# Design review: a minibinder against a Sphingobium phage tail protein

## The starting design and how it sat

The target was a phage tail protein from Sphingobium, and the starting design was a helical minibinder of 80 residues.

Target sequence: MAKLASKSFLLSQKPRSSELFIPEWDATVRLEAFTVERRIAFISVLQENAEAIRLHKEDPTNHPAVDQLDEALVGLVYSIVDANGNLMFDLSDIPQLKGLPYTQIQHIYLHMVSLSYANGDIVRDVEAEKKG

Starting binder sequence: SLADLIDMFKDTIPDETLLEYAEAYWLMKVDFAATTGNKLAKGPEKVTKVNRELLKDLIDKAIEAGDDLQNLKEEVKARQ

Co-folded model of the target and the binder:
Amino acid sequence: MAKLASKSFLLSQKPRSSELFIPEWDATVRLEAFTVERRIAFISVLQENAEAIRLHKEDPTNHPAVDQLDEALVGLVYSIVDANGNLMFDLSDIPQLKGLPYTQIQHIYLHMVSLSYANGDIVRDVEAEKKG
Amino acid sequence: SLADLIDMFKDTIPDETLLEYAEAYWLMKVDFAATTGNKLAKGPEKVTKVNRELLKDLIDKAIEAGDDLQNLKEEVKARQ
């Protein structure tokens, strides 16, 4: 039977990582699956952006216009890492990231989503809910 | 949209990889909806063992649901 994990063992666990070769760039991008913190940051940033856009549309006098954040770029901000597993970008880099080629960004994003959600915990949660 | 993403890569990425991408993308959208309070948490039935035909069905559903999630979310809110 598997041993009971200690606190230090659990806290040392790292997210799955993957390296994706981009032939058009002759370069490799390193990705990590979302950690607990990065998952909620990804969702929260997009939700807050969508809400801000909605509020401006409904009441522009009291709610300033904001730019729509691109889902793929926000996802990559929380998943592209350097060799040490540190995030390479933050949200302030998005204006410059917008200049990158769309097709490759979308490919990297789909791969990251697969890395984070394949064999997905969400699918298991739906089945558990259905049984209950 | 997921449909646009699938169309973009259908000729350059193998079908099996695209199916895996589409399933994962659908699961991410379900996660997003569940986390933000959307009642769509009962999306496509989870498959504990995925095969190609089930992945194709899930991709078709994810494409449809991905385009409709915001509309469904607003419709549920309007009925509250």
């Amino acid at each position: 039977m598997a041993k009971l994990a200690s606190k230090s063992f659990l806290l040392s666990q790292k997210p799955r990582s993957s390296e994706l070769f981009i032939p058009e760039w002759d370069a490799t991008v390193r990705l990590e699956a979302f950690t607990v913190e990065r998952r909620i940051a990804f969702i929260s940033v997009l939700q807050e952006n969508a809400e801000a856009i909605r509020l401006h549309k409904e009441d522009p006098t009291n709610h300033p216009a904001v730019d729509q954040l691109d889902e793929a770029l926000v996802g990559l901000v929380y998943s592209i890492v350097d060799a040490n597993g540190n995030l390479m970008f933050d949200l302030s880099d998005i204006p410059q990231l917008k200049g990158l080629p769309y097709t490759q960004i979308q490919h990297i994003y789909l791969h990251m989503v697969s890395l984070s959600y394949a064999n997905g915990d969400i699918v298991r949660d739906v089945e558990a809910e259905k049984k209950g | 949209s997921l449909a646009d993403l699938i169309d973009m890569f259908k000729d350059t990425i193998p079908d099996e990889t695209l199916l895996e991408y589409a399933e994962a993308y659908w699961l991410m959208k379900v996660d997003f909806a569940a986390t933000t309070g959307n009642k769509l948490a009962k999306g496509p039935e989870k498959v504990t063992k995925v095969n190609r035909e089930l992945l194709k069905d899930l991709i078709d559903k994810a494409i449809e649901a991905g385009d409709d999630l915001q509309n469904l979310k607003e419709e549920v809110k309007a009925r509250q």

All structures and binding outcomes here were computed predictions, with no affinity measurements behind them.

Binder helix 1 laid L5, M8 and F9 against the target helix bearing Y102, T103, Q106, H107 and L110. On binder helix 2, Y21 hydrogen-bonded to target H111, while A24, M28 and F32 covered a largely hydrophobic surface including target F42, I43, L46, V113 and Y117. Salt bridges joined binder K29 to target E71 and binder D31 to target R39.

A script chose the substitutions. Each candidate was built on and compared with the template, meaning the best design so far. Target residues are labelled as such below, and all others are the binder's.

## The target's H107 to Y117 face and its charged margins

The first candidate combined F9E and Y21F. F9 had rested on target T103, Q106, H107 and L110, and Y21 on target H107, L110, H111 and S114. The binder bearing both was predicted to underperform the template. It could not be placed reliably on the target, so its contacts were unknown. A carboxylate beside a leucine and the loss of a hydrogen-bonding hydroxyl were both plausible costs.

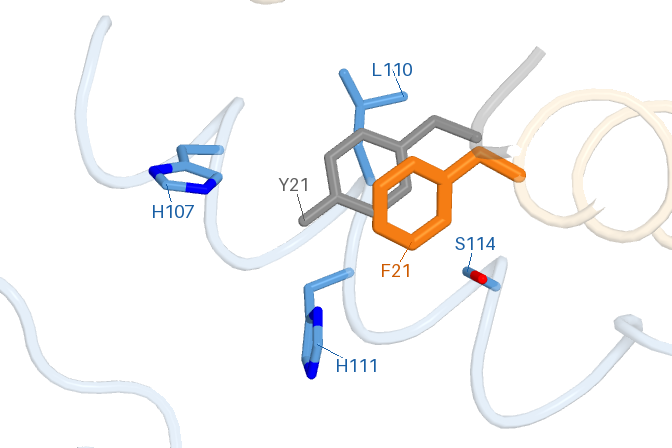
Y21F laid onto the template's pose near target H107, L110, H111 and S114, with the old side chain gray, the new one orange and target residues blue. Each close-up shows one of several predicted models, with close polar atoms joined by dashes; some don't hold up in repeat predictions, and the text doesn't count them.

Y21F was next paired with E20R, at a glutamate that had only grazed target S114. Modelled engagement of the target waned. The binder shifted, R20 reached target D125, and F21 still lay against target H111 but without the hydrogen bond. Both F21 and I13 were out of contact with target H107. The missing hydroxyl may have loosened this region, though the substitutions were not separated.

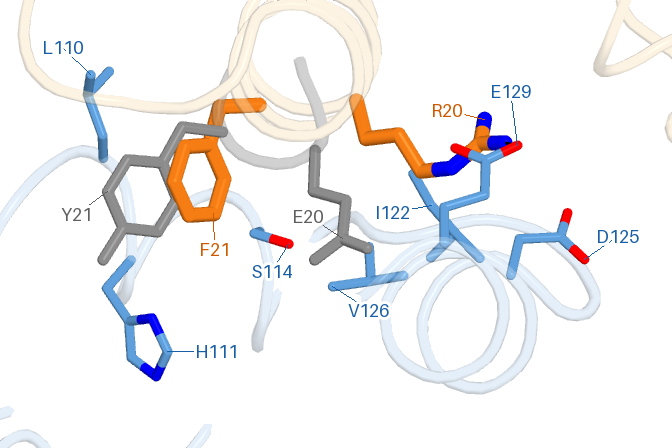
Y21F and E20R with target L110, H111, S114 and D125.

E20T came with D31E. E20 had lain at the edge of target S114, while D31 had paired with target R39 and hydrogen-bonded to target Y117. The combination was expected to weaken binding. T20 made only glancing contacts. E31 kept both polar links but no longer packed against target Y117, and in the shifted pose Y25 lost its hydrogen bond to target E71. Accommodating the longer acid may have displaced the helix.

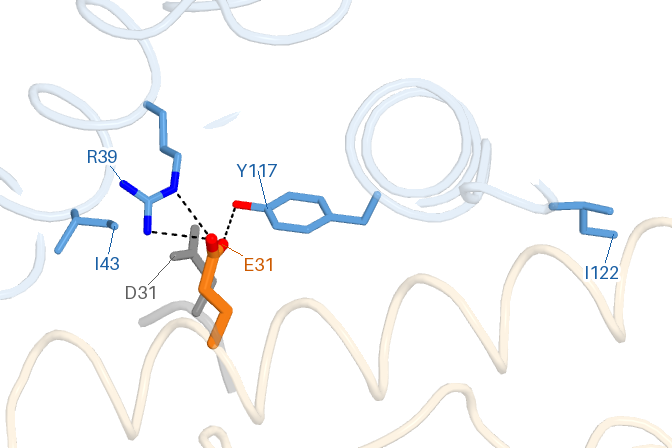
D31E with target R39, I43 and Y117.

F9K and K29R replaced the ring lying on target T103, Q106, H107 and L110 and the lysine paired with target E71. So modified, the binder was predicted to bind as before, and the starting design remained the template. K9 formed a salt bridge with target E24, R29 kept the existing one, and a shift brought S1 and D4 into hydrogen bonds with target Q106 and Y102. These polar gains may have offset the lost aromatic packing.

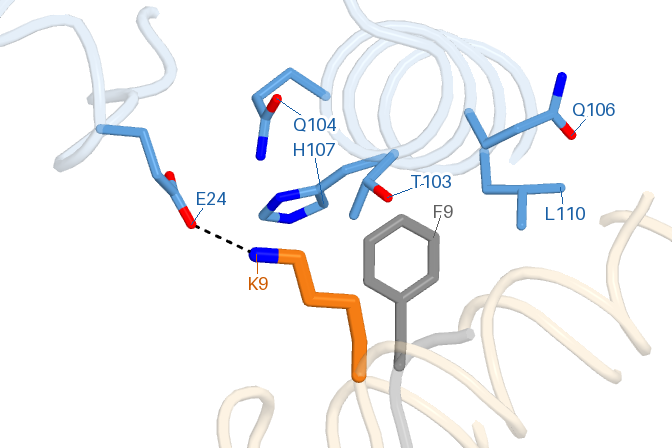
F9K with target E24, T103, Q106, H107 and L110.

## The target's Q47 to E58 stretch and neighbouring surfaces

The next candidate carried T36F and L54I. T36 had touched target Q47, whereas L54, on helix 3, had no lasting partner. Placed in the template, the pair shifted predicted binding favorably by a large margin, and this candidate became the template.

F36 stayed on target Q47, and I54 settled against target A50, E51 and R54. The pose moved, adding packing between A24 and target A118, M28 and target Y109, and F32 and target F42, although Y21 left target H107 and Y25 lost its bond to target E71. Long polar side chains offer carbon-rich stems for hydrophobic packing, which probably helped engage helix 3. Neither substitution could be credited alone.

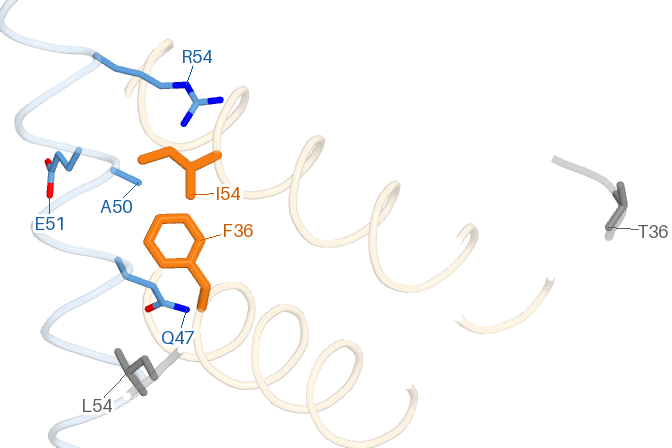
L54I and T36F with target Q47, A50, E51 and R54, the old binder laid onto the new pose.

L27F and K29L altered a leucine lying on target Y117 and the lysine bridging to target E71. In the predictions, this binder performed like the template and was not kept. F27 extended to target N119, and L29 lost contact, while Y25 regained its hydrogen bond to target E71. The salt bridge appeared dispensable, perhaps because the acid found another partner.

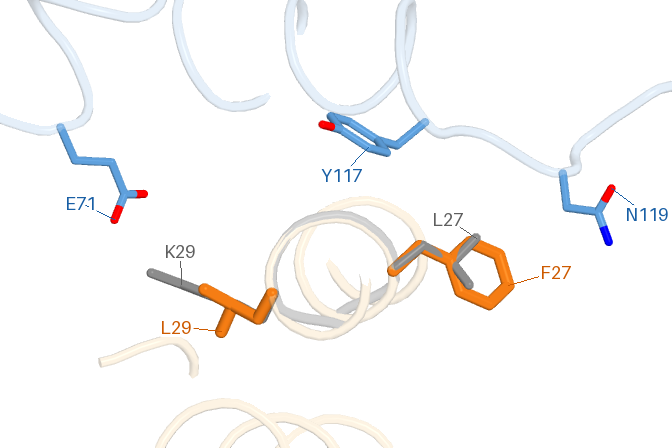
L27F and K29L with target E71, Y117 and N119.

I54V shortened the side chain on target A50, E51 and R54, and Q80H changed a terminal residue with no stable contact. Computed engagement persisted unchanged, and the template was retained. V54 no longer reached target R54, H80 stayed free, and F36 and N51 gained contacts with target E51. A smaller branched hydrophobe seemed sufficient here.

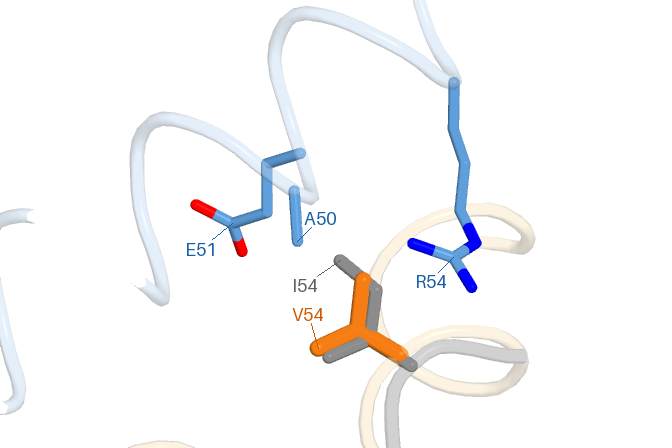
I54V with target A50, E51 and R54.

E23K and V50H replaced residues resting, respectively, on target I122 and on target E51 and R54. Together they were expected to weaken binding, and both were dropped. K23 formed a salt bridge with target D125, while H50 lay on target R54 and L55, away from target E51. The larger, more polar histidine may have fitted less well than valine, though the charge reversal at position 23 could also have been responsible.

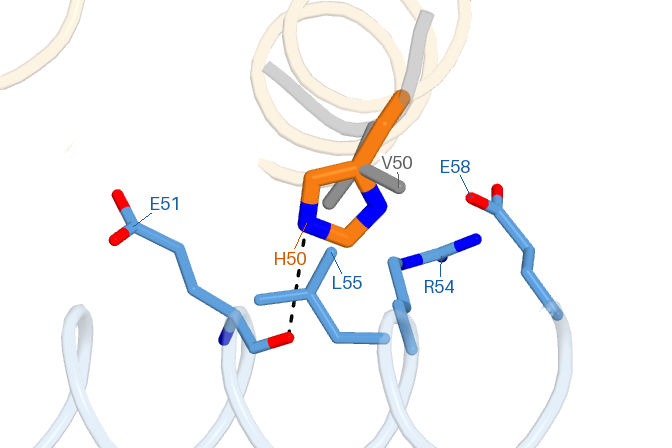
V50H with target E51, R54, L55 and E58.

F32A and F36Q removed two rings. F32 had covered target F42, I43, L46 and E71, and F36 had leaned on target Q47. The resulting binder was modelled to bind as readily as before and was not adopted. A32 kept only a backbone hydrogen bond to target Q47, Q36 still touched that residue, and M28 left target Y109. The contacts did not explain why so much packing could be spared.

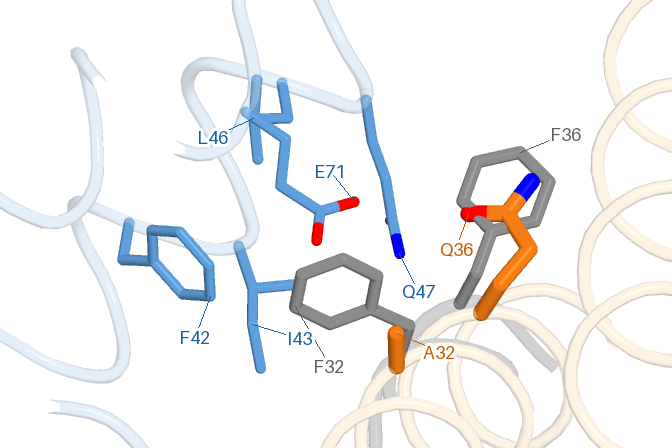
F32A and F36Q with target F42, I43, L46 and Q47.

## Around target S114, Y117 and the following loop

A24F was combined with D31A. A24 had sat against target V113, S114, Y117 and A118, and D31 had linked target R39 and Y117. Introduced into the template, they shifted predicted binding very unfavorably and were discarded. F24 touched the same residues as the alanine, but A31 scarcely reached its former partners. Hydrogen bonds from T35 to target R39 and from the F32 backbone to target Q47 also vanished. The ring may have wedged the helices apart, with the lost polar links possibly adding to the cost.

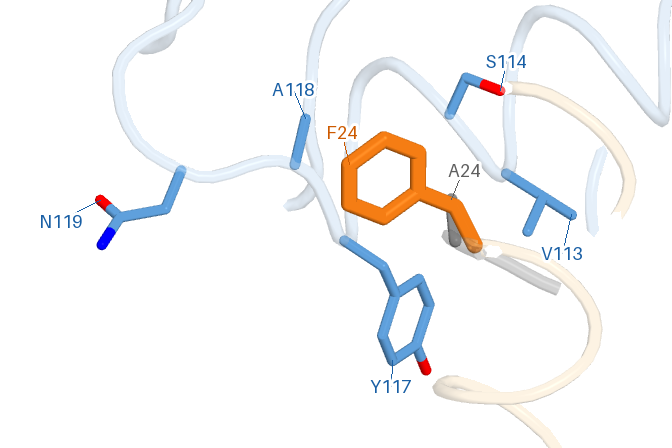
A24F with target V113, S114, Y117 and A118.

A24G removed the methyl group facing that same patch, and G43N changed a loop residue with no regular target partner. The binder bearing them was predicted to outperform the template and replaced it. G24 only brushed the patch, and N43 remained unengaged. Y21 gained packing and a hydrogen bond with target H107, E23 met target A118, and M8 left target Q106. Glycine usually costs helix stability, but here it may have allowed a closer approach. An indirect effect of N43 could not be excluded.

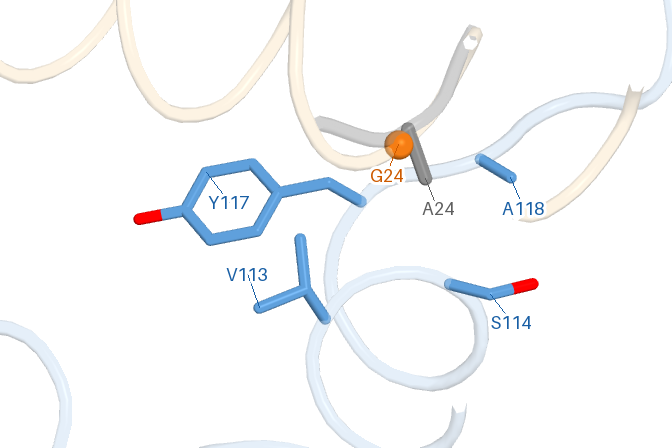
A24G with target V113, S114, Y117 and A118.

Y21F and I54R were then made together. Y21 had hydrogen-bonded to target H107 and H111, and I54 had rested on target A50, E51 and R54. Predicted engagement by this variant waned, so the template stood. F21 kept its packing but lost both bonds. Binder R54 paired with target E51 yet lay near the like charge of target R54, and E23 lost hydrogen bonds to the target loop as E20 gained one. Either substitution could have hurt, although every candidate containing Y21F had fared worse, suggesting that the hydroxyl mattered.

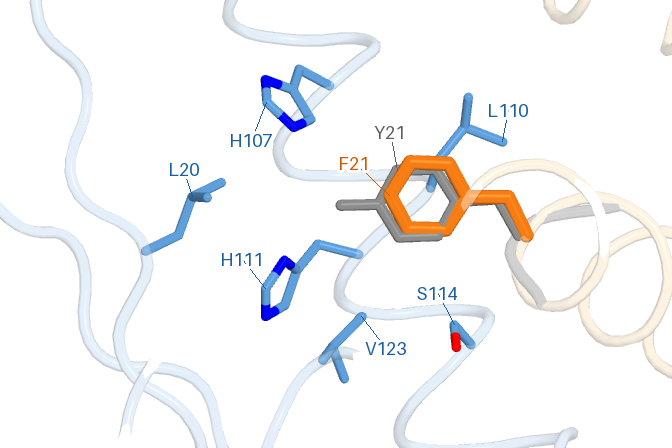
Y21F with target H107, L110, H111 and S114.

E20R and K77R changed residues touching target V123 and target E129, respectively. They were expected to leave binding as it was and were not carried forward. R20 moved onto target A118, and R77 added a salt bridge with target E129, perhaps too exposed to contribute much. Tolerance of R20 cast further suspicion on its earlier partner, Y21F, though the template had since changed.

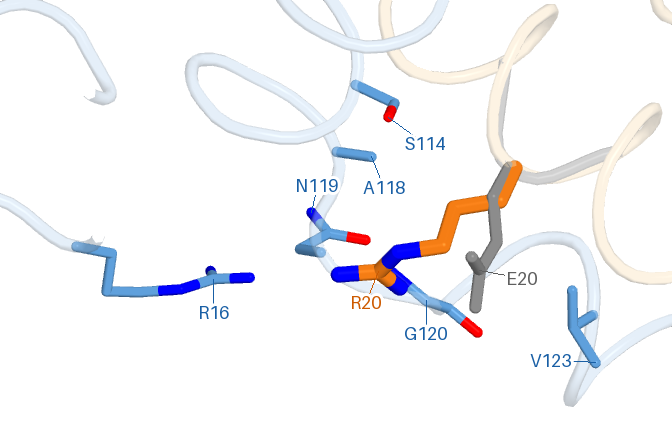
E20R with target S114, A118, G120 and V123.

## The target's R39 to Q47 patch and C-terminal helix

F32L and N51Q replaced the ring on target F42, I43 and L46 and an asparagine just within reach of target E51. With both, the binder was predicted to bind as before, leaving the template in place. L32 held target F42 and I43, Q51 remained marginal, and M28 gained contact with target E71. As with alanine earlier, position 32 appeared not to require a ring.

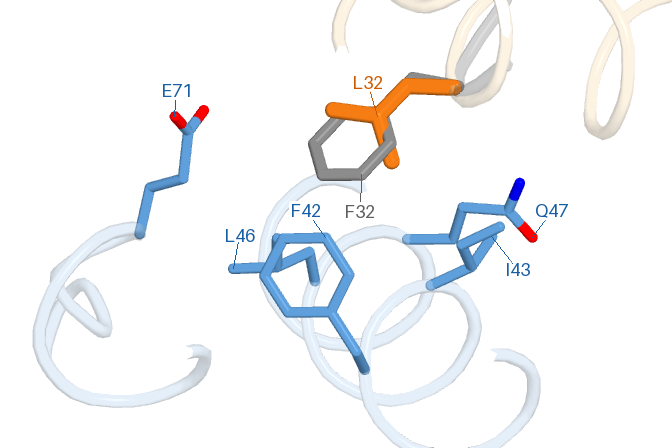
F32L with target F42, I43 and L46.

On helix 3, L69M and K77Y altered residues lying against target I122 and target E129, respectively. In the template they left computed binding where it was, and neither was retained. Each kept its partner, and Q80 gained a hydrogen bond to target K130. These peripheral sites seemed to accept different side-chain shapes.

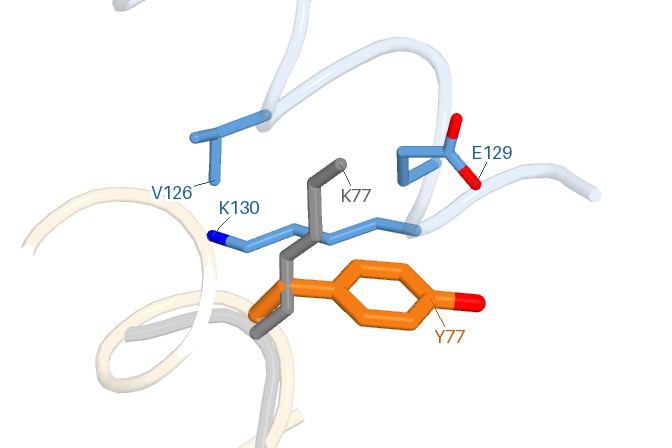
K77Y with target V126, E129 and K130.

E16N and D31T removed two acids, the first resting on target V123 and the second bonded to target R39 and Y117. This binder was modelled to perform like the template, which was kept. N16 added a hydrogen bond to target E127. T31 packed against target Y117 without the polar links, and T35 lost its bond to target R39. Of the replacements at position 31, only threonine preserved that tyrosine packing, which may have mattered more than charge, although N16 could have compensated.

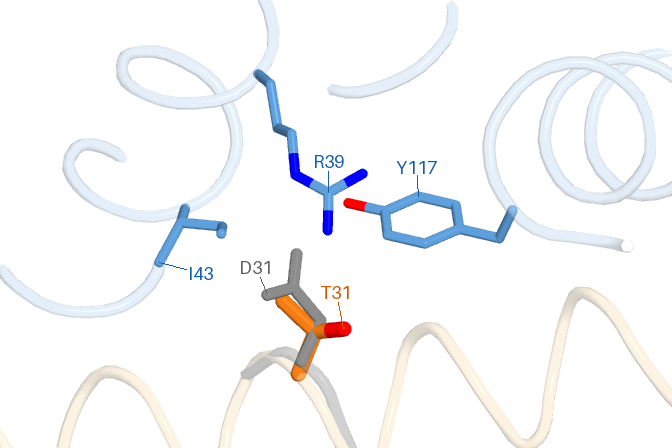
D31T with target R39, I43 and Y117.

## The rims near target I122, Q47 and E71

E23I was paired with F32Y. E23 had hydrogen-bonded to the target backbone from N119 to I122, close to the like charge of target D121, and F32 had covered target F42, I43 and L46. Predicted engagement held steady, and the template did not change. I23 made almost no contact, while Y32 hydrogen-bonded to the backbone of target Q47. Some packing was lost elsewhere, but E20 took over backbone bonds to target G120, D121 and I122, suggesting that either glutamate could serve this loop.

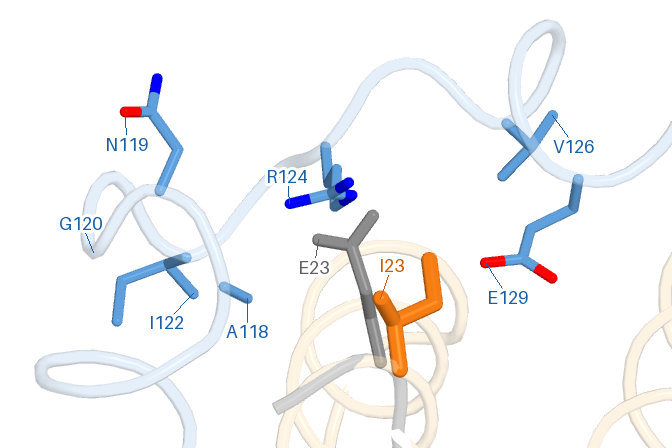
E23I with target A118, N119, G120 and I122.

F36Y and L69Q added polarity to side chains touching target Q47 and target I122, respectively. The pair was expected to leave binding unaltered and was set aside. Y36 gained a hydrogen bond to target E51, and Q69 disengaged. E20 moved toward target G120 and I122 as E23 gave up some loop contacts. Gains and losses may have cancelled.

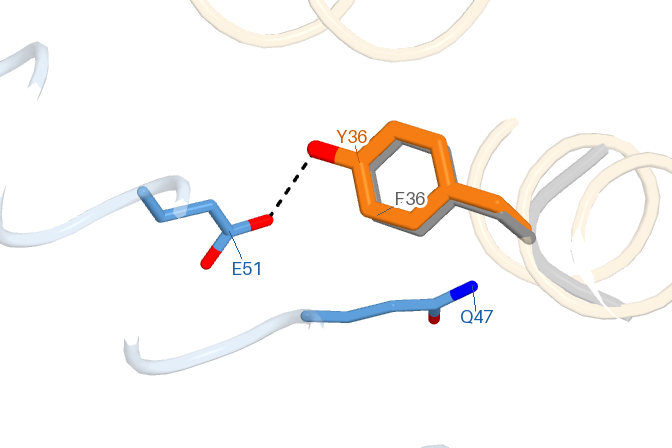
F36Y with target Q47 and E51.

L19S and Y25F replaced a leucine on target I122 and V126 and a tyrosine that only skimmed target E71, Y109, L110 and V113. The binder was again predicted to bind as before, and the candidate was not adopted. S19 lost contact, F25 remained marginal, and Y21 lost its hydrogen bond to target H107. Neither the leucine's packing nor that particular bond appeared essential.

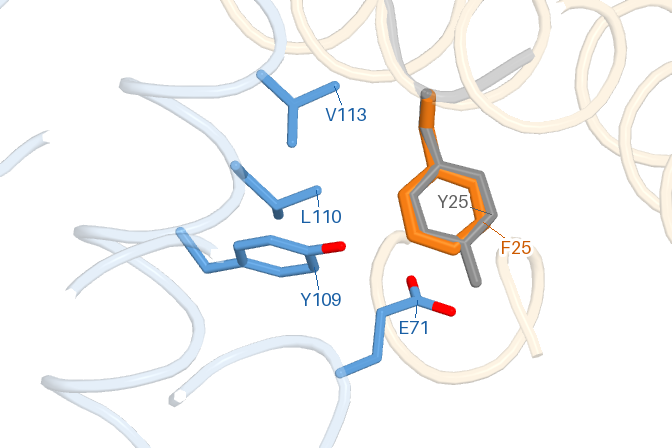
Y25F with target E71, Y109, L110 and V113.

## The whole interface

The best design carried T36F, L54I, A24G and G43N. It was predicted to bind far better than the starting design, with a confidently modelled interface involving all three binder helices.

Final binder sequence: SLADLIDMFKDTIPDETLLEYAEGYWLMKVDFAATFGNKLAKNPEKVTKVNREILKDLIDKAIEAGDDLQNLKEEVKARQ

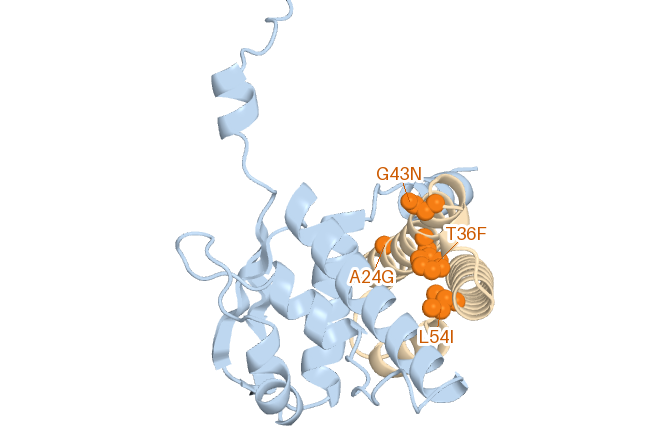
The final complex, with the target pale blue, the binder pale orange and side chains that differ from the start as orange spheres.

The predictions favored a binder whose helix 2 lay close along the target's H107 to Y117 face. That meant tyrosine at position 21, offering its hydroxyl to target H111, and a very small residue at position 24, with glycine in the best design. Aspartate suited position 31 beside target R39 and Y117, though threonine was tolerated alongside E16N. L5 and M28 supplied hydrophobic packing but were never varied.

On helix 3, the predictions favored compact, branched hydrophobes against the target's A50 to E58 stretch: valine at position 50 and isoleucine or valine at 54. A glutamate at 23 or 20 could engage the target backbone around G120. Positions 19, 25, 27, 29, 32, 36, 69 and 77 were permissive, and new salt bridges brought no evident gain.

Because substitutions always came in pairs, the cautions remained inferences. The predictions argued most strongly against bulk at position 24 combined with alanine at 31, and most consistently against removing the Y21 hydroxyl. More tentatively, they disfavored glutamate at 9 or 31, lysine at 23, histidine at 50, and an arginine at 54 facing the target's own R54.